Redesigning an antibody against an ArsR family regulator

The target is an ArsR family transcriptional regulator from Hyphomicrobiales: MESHFAGFRDHYDGNARLIILRALNEQGDGRLNDSLLLKTLQTFGINKGRDYLRQQLAWLETEAGVVRTTDIGTAQIVQILEAGEDHVEQRRVLPGIAKPSRPRA

The starting antibody Fv, numbered sequentially along each chain: VH: QVQLVQSGAEVKKPGASVKVSCKASGYTFGKRNINWVRQATGQGLEWMGGMSLWMKLTGYAQKFQGRVTMTTNTAISTAYMELSSLRSEDTAVYYCVREGRISGREGKLPGGNPWGQGTLVTVSS VL: QSVLTQPPSASGTPGQRVTISCSGSSSNIGFSGVSWYQQLPGTAPKLLIYSNNKRPSGVPDRFSGSKSGTSASLAIGGLQSEDEADYYCAAKDLLELFATVFGGGTRLTVL

None of these binders has been made or tested; all structures and binding effects are predictions.

1. What happens with heavy-chain R101->K and G104->A, both in CDR-H3? Result: The pair is computed to be favorable, and this design becomes the parent sequence. Lysine keeps arginine's salt bridge to target E85, trades a hydrogen bond to the target's G28 backbone for one to the Q27 backbone, and adds packing against N25. Alanine retains glycine's backbone hydrogen bond to E85 and now rests against target E82 and E85. A snugger fit at either position could explain the gain.

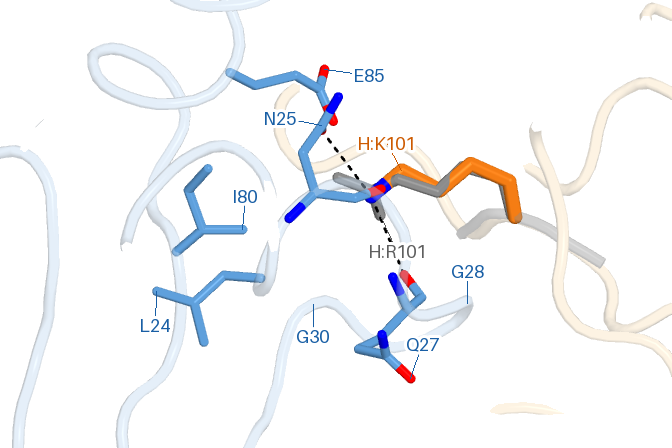
Heavy-chain R101->K near target N25, Q27, G28 and E85, with the old side chain gray, the new one orange and target residues blue. These views use one predicted model apiece and draw its polar contacts as dashes; a bond that most other predictions lack is treated as absent in the text.

2. How about heavy-chain K31->Y and W54->F with light-chain L97->D? Result: A predicted gain, and all three changes join the parent sequence. In CDR-H2, phenylalanine covers the same target patch as tryptophan: I19, R22, A23, E26 and F44. In CDR-L3, aspartate preserves leucine's contact with target L36 and adds a salt bridge to K39. Tyrosine, like the lysine it replaces in CDR-H1, only grazes the target. The new charge pair is a plausible contributor, though its effect is not isolated.

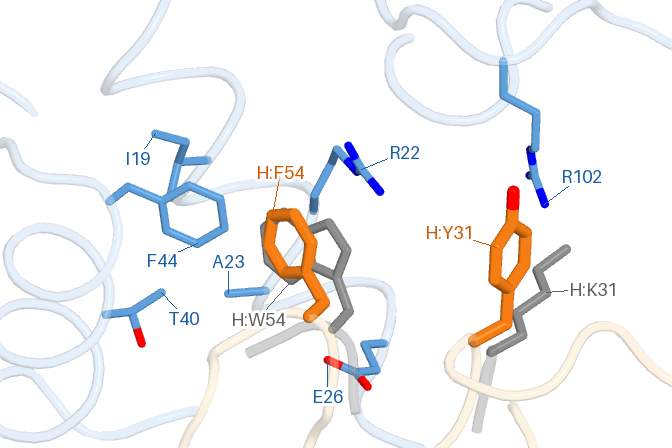
Heavy-chain W54->F and K31->Y with target I19, R22, A23, E26, F44 and R102.

3. What do heavy-chain F54->Q and E99->M do? Result: The design scores below the parent sequence. Glutamine still reaches target R22 and E26 but leaves the nonpolar I19, A23 and F44. In CDR-H3, methionine cannot reproduce glutamate's hydrogen bond to the target's G28 backbone and makes no lasting contact. The pose also shifts, and either loss could be responsible.

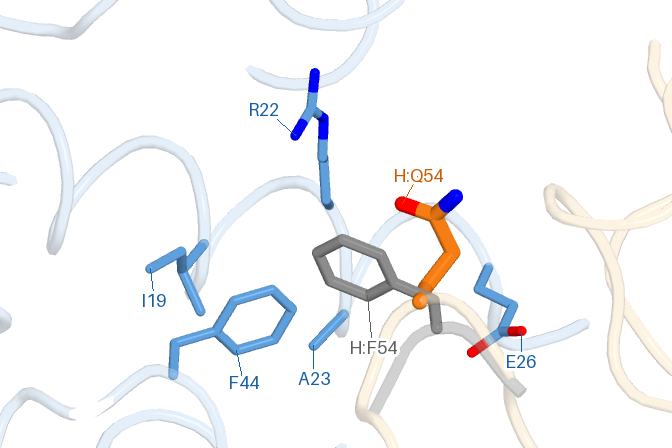
Heavy-chain F54->Q beside target I19, R22, A23, E26 and F44.

4. What comes of heavy-chain S52->A and F54->P? Result: A large predicted loss. Of the phenylalanine's target partners, proline keeps only E26, and neighboring heavy-chain M55 loses target L32 and L36. Alanine merely brushes target Q27, where serine had no steady contact. Proline is compact and restricts the backbone, so it probably both uncovers the hydrophobic patch and disturbs the loop.

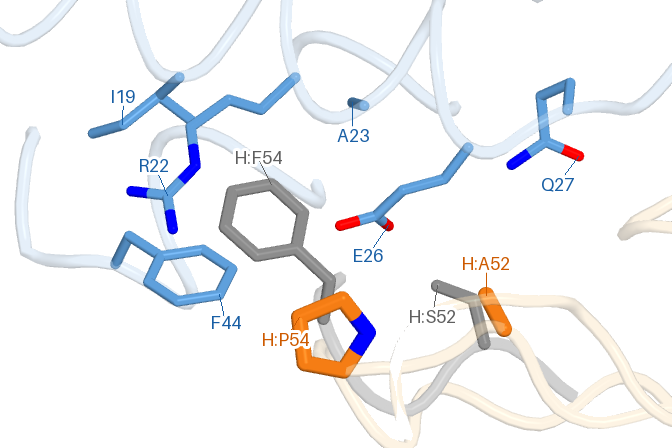
Heavy-chain F54->P and S52->A with target I19, R22, A23, E26, Q27 and F44.

5. How do heavy-chain Y31->K and M55->I fare with light-chain F98->G? Result: The combination is computed to be unfavorable. Isoleucine retains target A23 and T40 but lacks methionine's reach to L32 and L36, and its backbone hydrogen-bonds to E26 instead of T43. Glycine in CDR-L3 gives up phenylalanine's packing on target L36. Lysine forms a salt bridge with target E89, which apparently cannot offset the thinner hydrophobic contact.

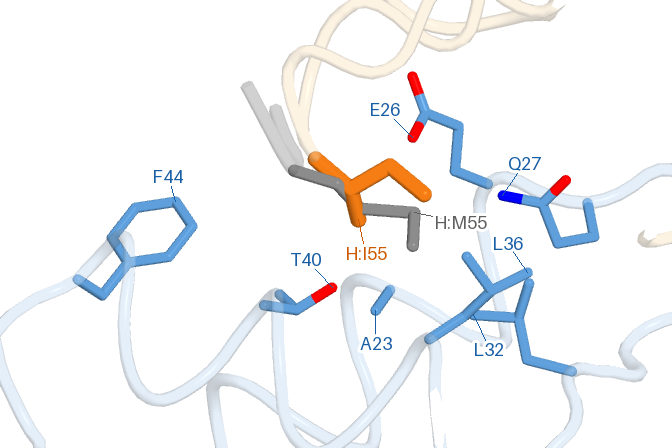
Heavy-chain M55->I among target A23, E26, L32, L36 and T40.

6. What is the effect of heavy-chain F54->R, I102->V and S103->Y? Result: This design is inferior by the score. Arginine abandons target I19, A23 and F44 and brings its positive charge close to target R22. In CDR-H3, valine preserves isoleucine's backbone hydrogen bond with target G28, while tyrosine packs against target E85 and E89 and hydrogen-bonds to the latter, where serine had little contact. The arginine seems the likeliest cost.

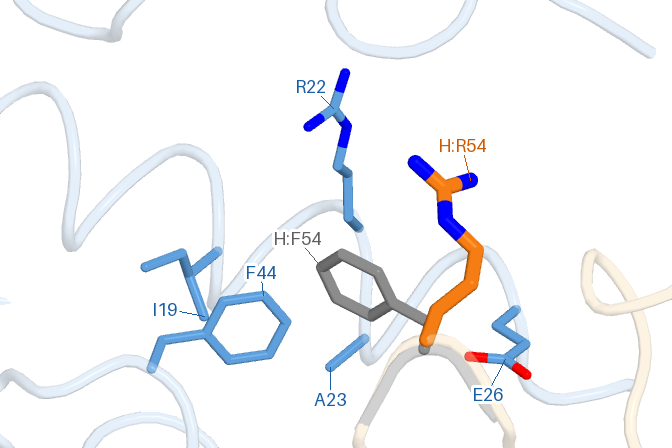
Heavy-chain F54->R facing target I19, R22, A23, E26 and F44.

7. What about heavy-chain N33->T and M55->T with light-chain K92->Y? Result: The set is predicted to be strongly deleterious. Threonine at 33, in CDR-H1, loses asparagine's hydrogen bond to target Q27. Threonine at 55 keeps only T40 from methionine's target partners. In CDR-L3, tyrosine lies against target G28 and D29 but cannot replace lysine's salt bridge to D29. Each change removes an interaction, so the cost may be shared.

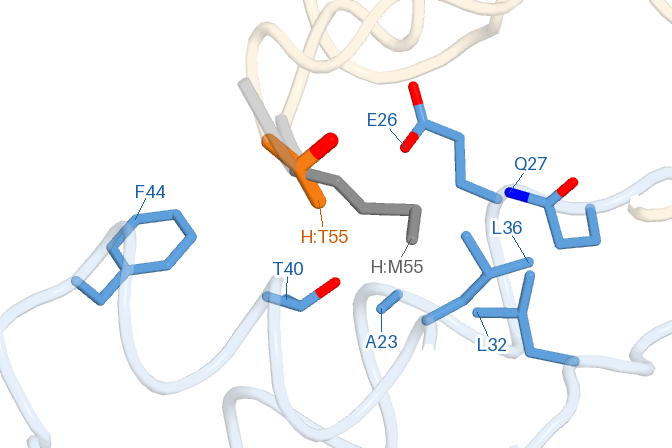
Heavy-chain M55->T with target A23, L32, L36 and T40.

8. Where do heavy-chain Y31->L, F54->N and S103->R lead? Result: The design scores far below the parent sequence. Asparagine exchanges all of phenylalanine's packing for a hydrogen bond to target E26, and leucine stays peripheral, as tyrosine was. Arginine hydrogen-bonds to target N25, Q27 and G28 and pairs with E85, but heavy-chain K101 loses its own E85 salt bridge and its packing. The arginine thus seems to take over an occupied site while the hydrophobic patch is vacated.

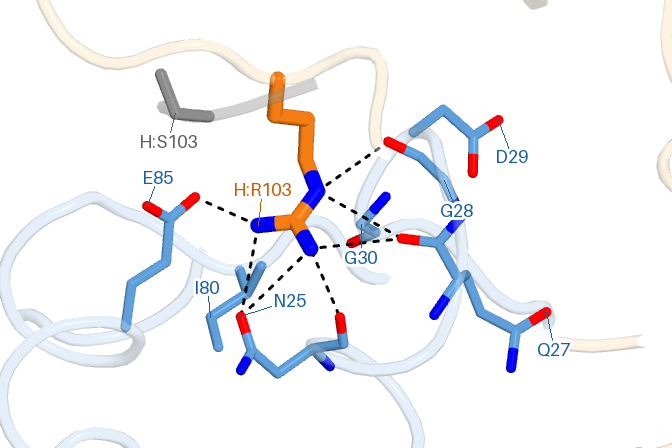
Heavy-chain S103->R beside target N25, Q27, G28, D29, G30 and E85.

9. What follows from heavy-chain L53->H and A104->K with light-chain F98->Y? Result: A predicted loss. Histidine gains a backbone hydrogen bond to target E26 at a previously unengaged position, and tyrosine extends phenylalanine's contact from target L36 to R31 and L32. Lysine, however, loses alanine's packing and backbone hydrogen bond and only skims target E85. Heavy-chain M55 and L57 also lose target L36. Position 104 may suit a small residue despite its acidic surroundings.

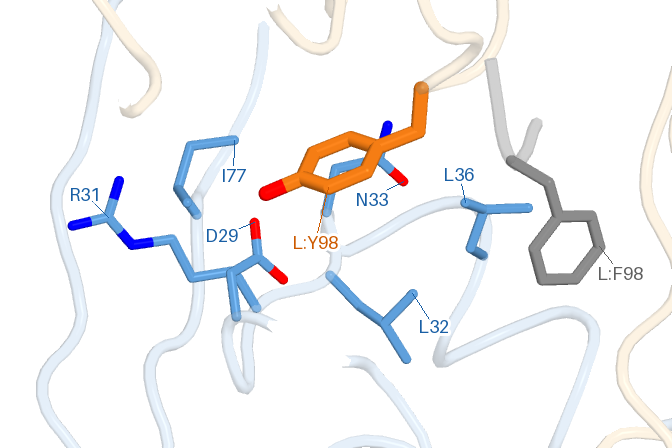
Light-chain F98->Y near target R31, L32 and L36, with the old binder laid onto the new pose.

10. What happens with heavy-chain G30->V, Y31->R and L53->T? Result: The changes are predicted to be neutral, and the parent sequence stays. Arginine forms a salt bridge with target E89. Valine, like glycine, hardly meets the target, and neither leucine nor threonine at 53 holds a contact. These positions appear to lie at the rim, where an exposed charge pair may be worth little.

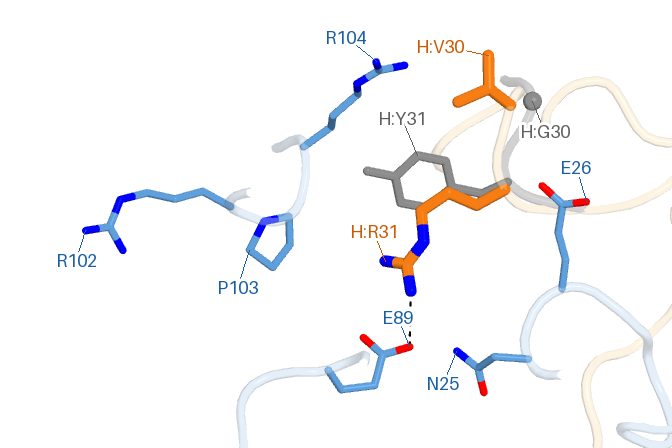
Heavy-chain Y31->R and G30->V near target E26, E89, R102 and R104.

11. How do heavy-chain Y31->F and S52->Y combine with light-chain S32->K? Result: The design scores about level with the parent sequence and is not carried forward. All three positions go from little or no contact to packing: phenylalanine on target R22, tyrosine on Q27, and the CDR-L1 lysine on D29, with a salt bridge. Meanwhile heavy-chain L57 loses target L36 and K39, and heavy-chain A104 no longer packs against E85. The gains and losses may cancel.

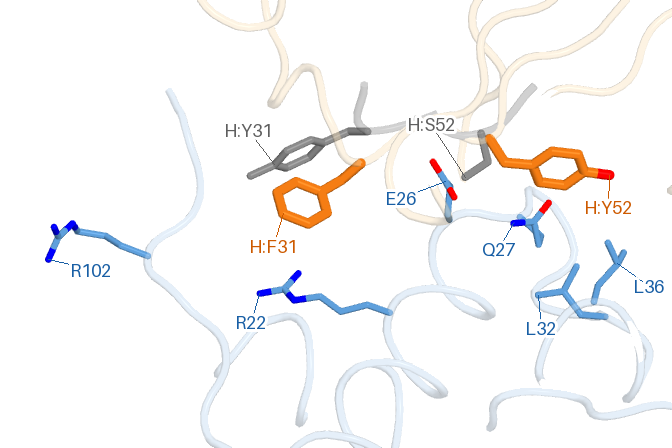
Heavy-chain Y31->F and S52->Y with target R22, E26 and Q27.

12. What do heavy-chain M55->F and L57->P do alongside light-chain S32->Y? Result: Together they are computed to be highly unfavorable. Phenylalanine keeps methionine's packing partners but not its backbone hydrogen bond to target T43. Proline forfeits leucine's contacts with target L36, K39 and T43, and tyrosine remains as marginal as serine. Heavy-chain F54 also loses target I19, and heavy-chain K56 loses T43 and F44, suggesting that the proline, the bulkier ring or both unsettle CDR-H2.

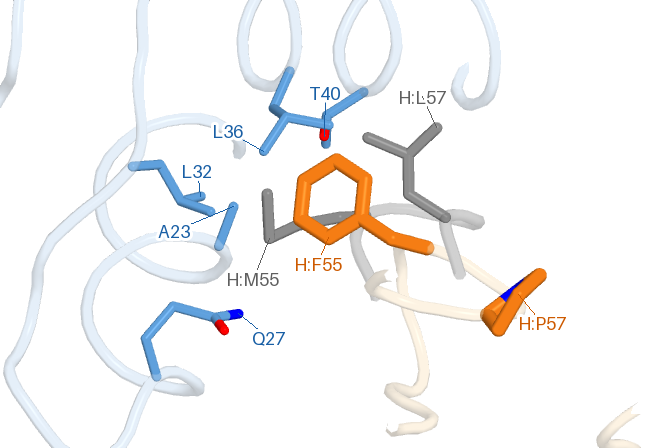
Heavy-chain M55->F and L57->P with target A23, L32, L36 and T40, the old binder laid onto the new pose.

13. What about heavy-chain F54->R paired with S103->N? Result: The pair is predicted to be deleterious. Asparagine, like serine, only brushes target E85. Arginine again sits near the like-charged target R22, and this time packs only against E26. With so little altered at 103, this design strengthens the inference that arginine suits position 54 poorly.

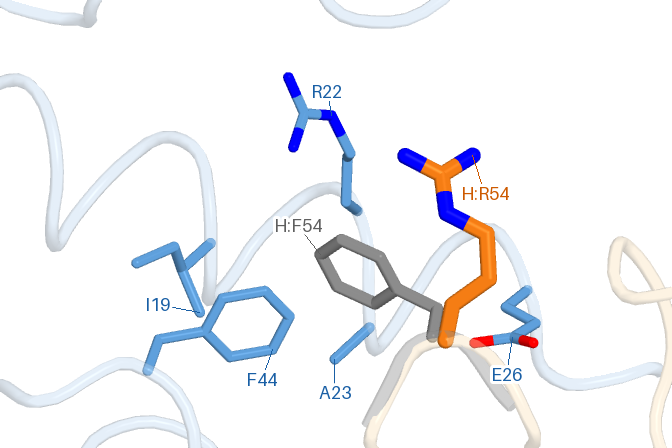
Heavy-chain F54->R next to target I19, R22, A23, E26 and F44.

14. What comes of heavy-chain R105->K with light-chain L94->I? Result: No clear predicted gain or loss, so the parent sequence stands. In CDR-H3, lysine still rests on target E82, shedding arginine's salt bridges to E82 and D86 but also its closeness to the positive target R91. In CDR-L3, isoleucine keeps leucine's packing on target R31 and I77 and its backbone hydrogen bond to N33, and adds L32. These differences may roughly balance.

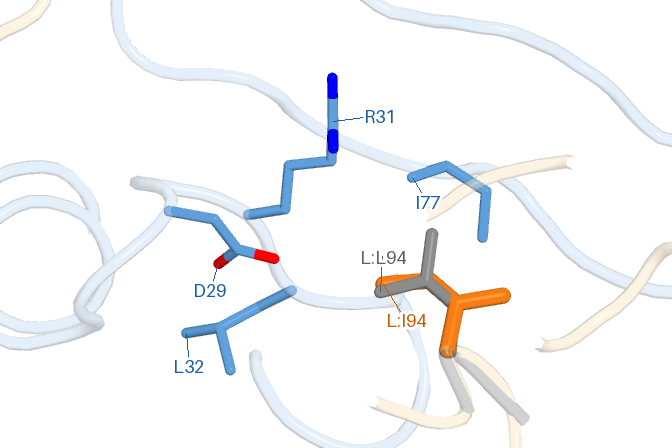
Light-chain L94->I among target R31, L32 and I77.

The best design overall is design 2, which scores far above the start and has a confidently predicted interface. It carries heavy-chain K31->Y, W54->F, R101->K and G104->A, plus light-chain L97->D.

Its sequence: VH: QVQLVQSGAEVKKPGASVKVSCKASGYTFGYRNINWVRQATGQGLEWMGGMSLFMKLTGYAQKFQGRVTMTTNTAISTAYMELSSLRSEDTAVYYCVREGKISAREGKLPGGNPWGQGTLVTVSS VL: QSVLTQPPSASGTPGQRVTISCSGSSSNIGFSGVSWYQQLPGTAPKLLIYSNNKRPSGVPDRFSGSKSGTSASLAIGGLQSEDEADYYCAAKDLLEDFATVFGGGTRLTVL

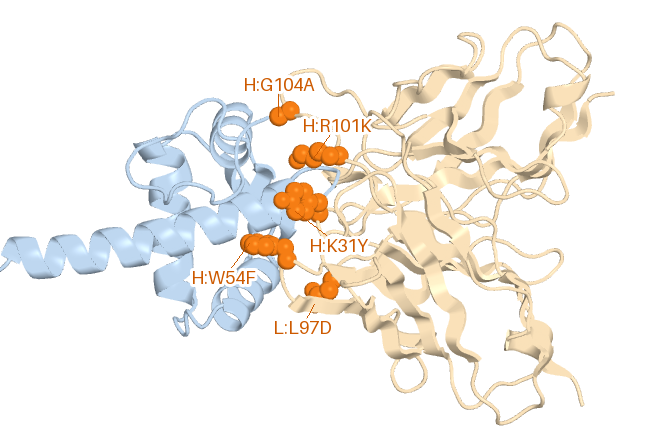
The final complex, with the target pale blue, the binder pale orange and side chains that differ from the start as orange spheres.

What does this target want? Since the changes come in groups, preferences at single positions are inferences. The predictions favor hydrophobic coverage of the target's helices: an aromatic at heavy-chain 54 over target I19, A23 and F44, a flexible methionine at heavy-chain 55 reaching target L32 and L36, and heavy-chain L57 and light-chain F98 also against L36. Light-chain 94 accepts leucine or isoleucine.

Around the target's Q27 to D29 loop, they favor polar partners: heavy-chain N33, E99 and K101, and light-chain K92. Heavy-chain K101 also pairs with target E85, a small alanine fits at heavy-chain 104, and light-chain D97 complements target K39.

The predictions disfavor polar or positively charged residues at heavy-chain 54, shorter branched ones at 55, and proline at 54 or 57. Extra salt bridges from heavy-chain 31 or 103 bring no predicted net gain in the combinations tried, so preserving the CDR-H2 packing comes first.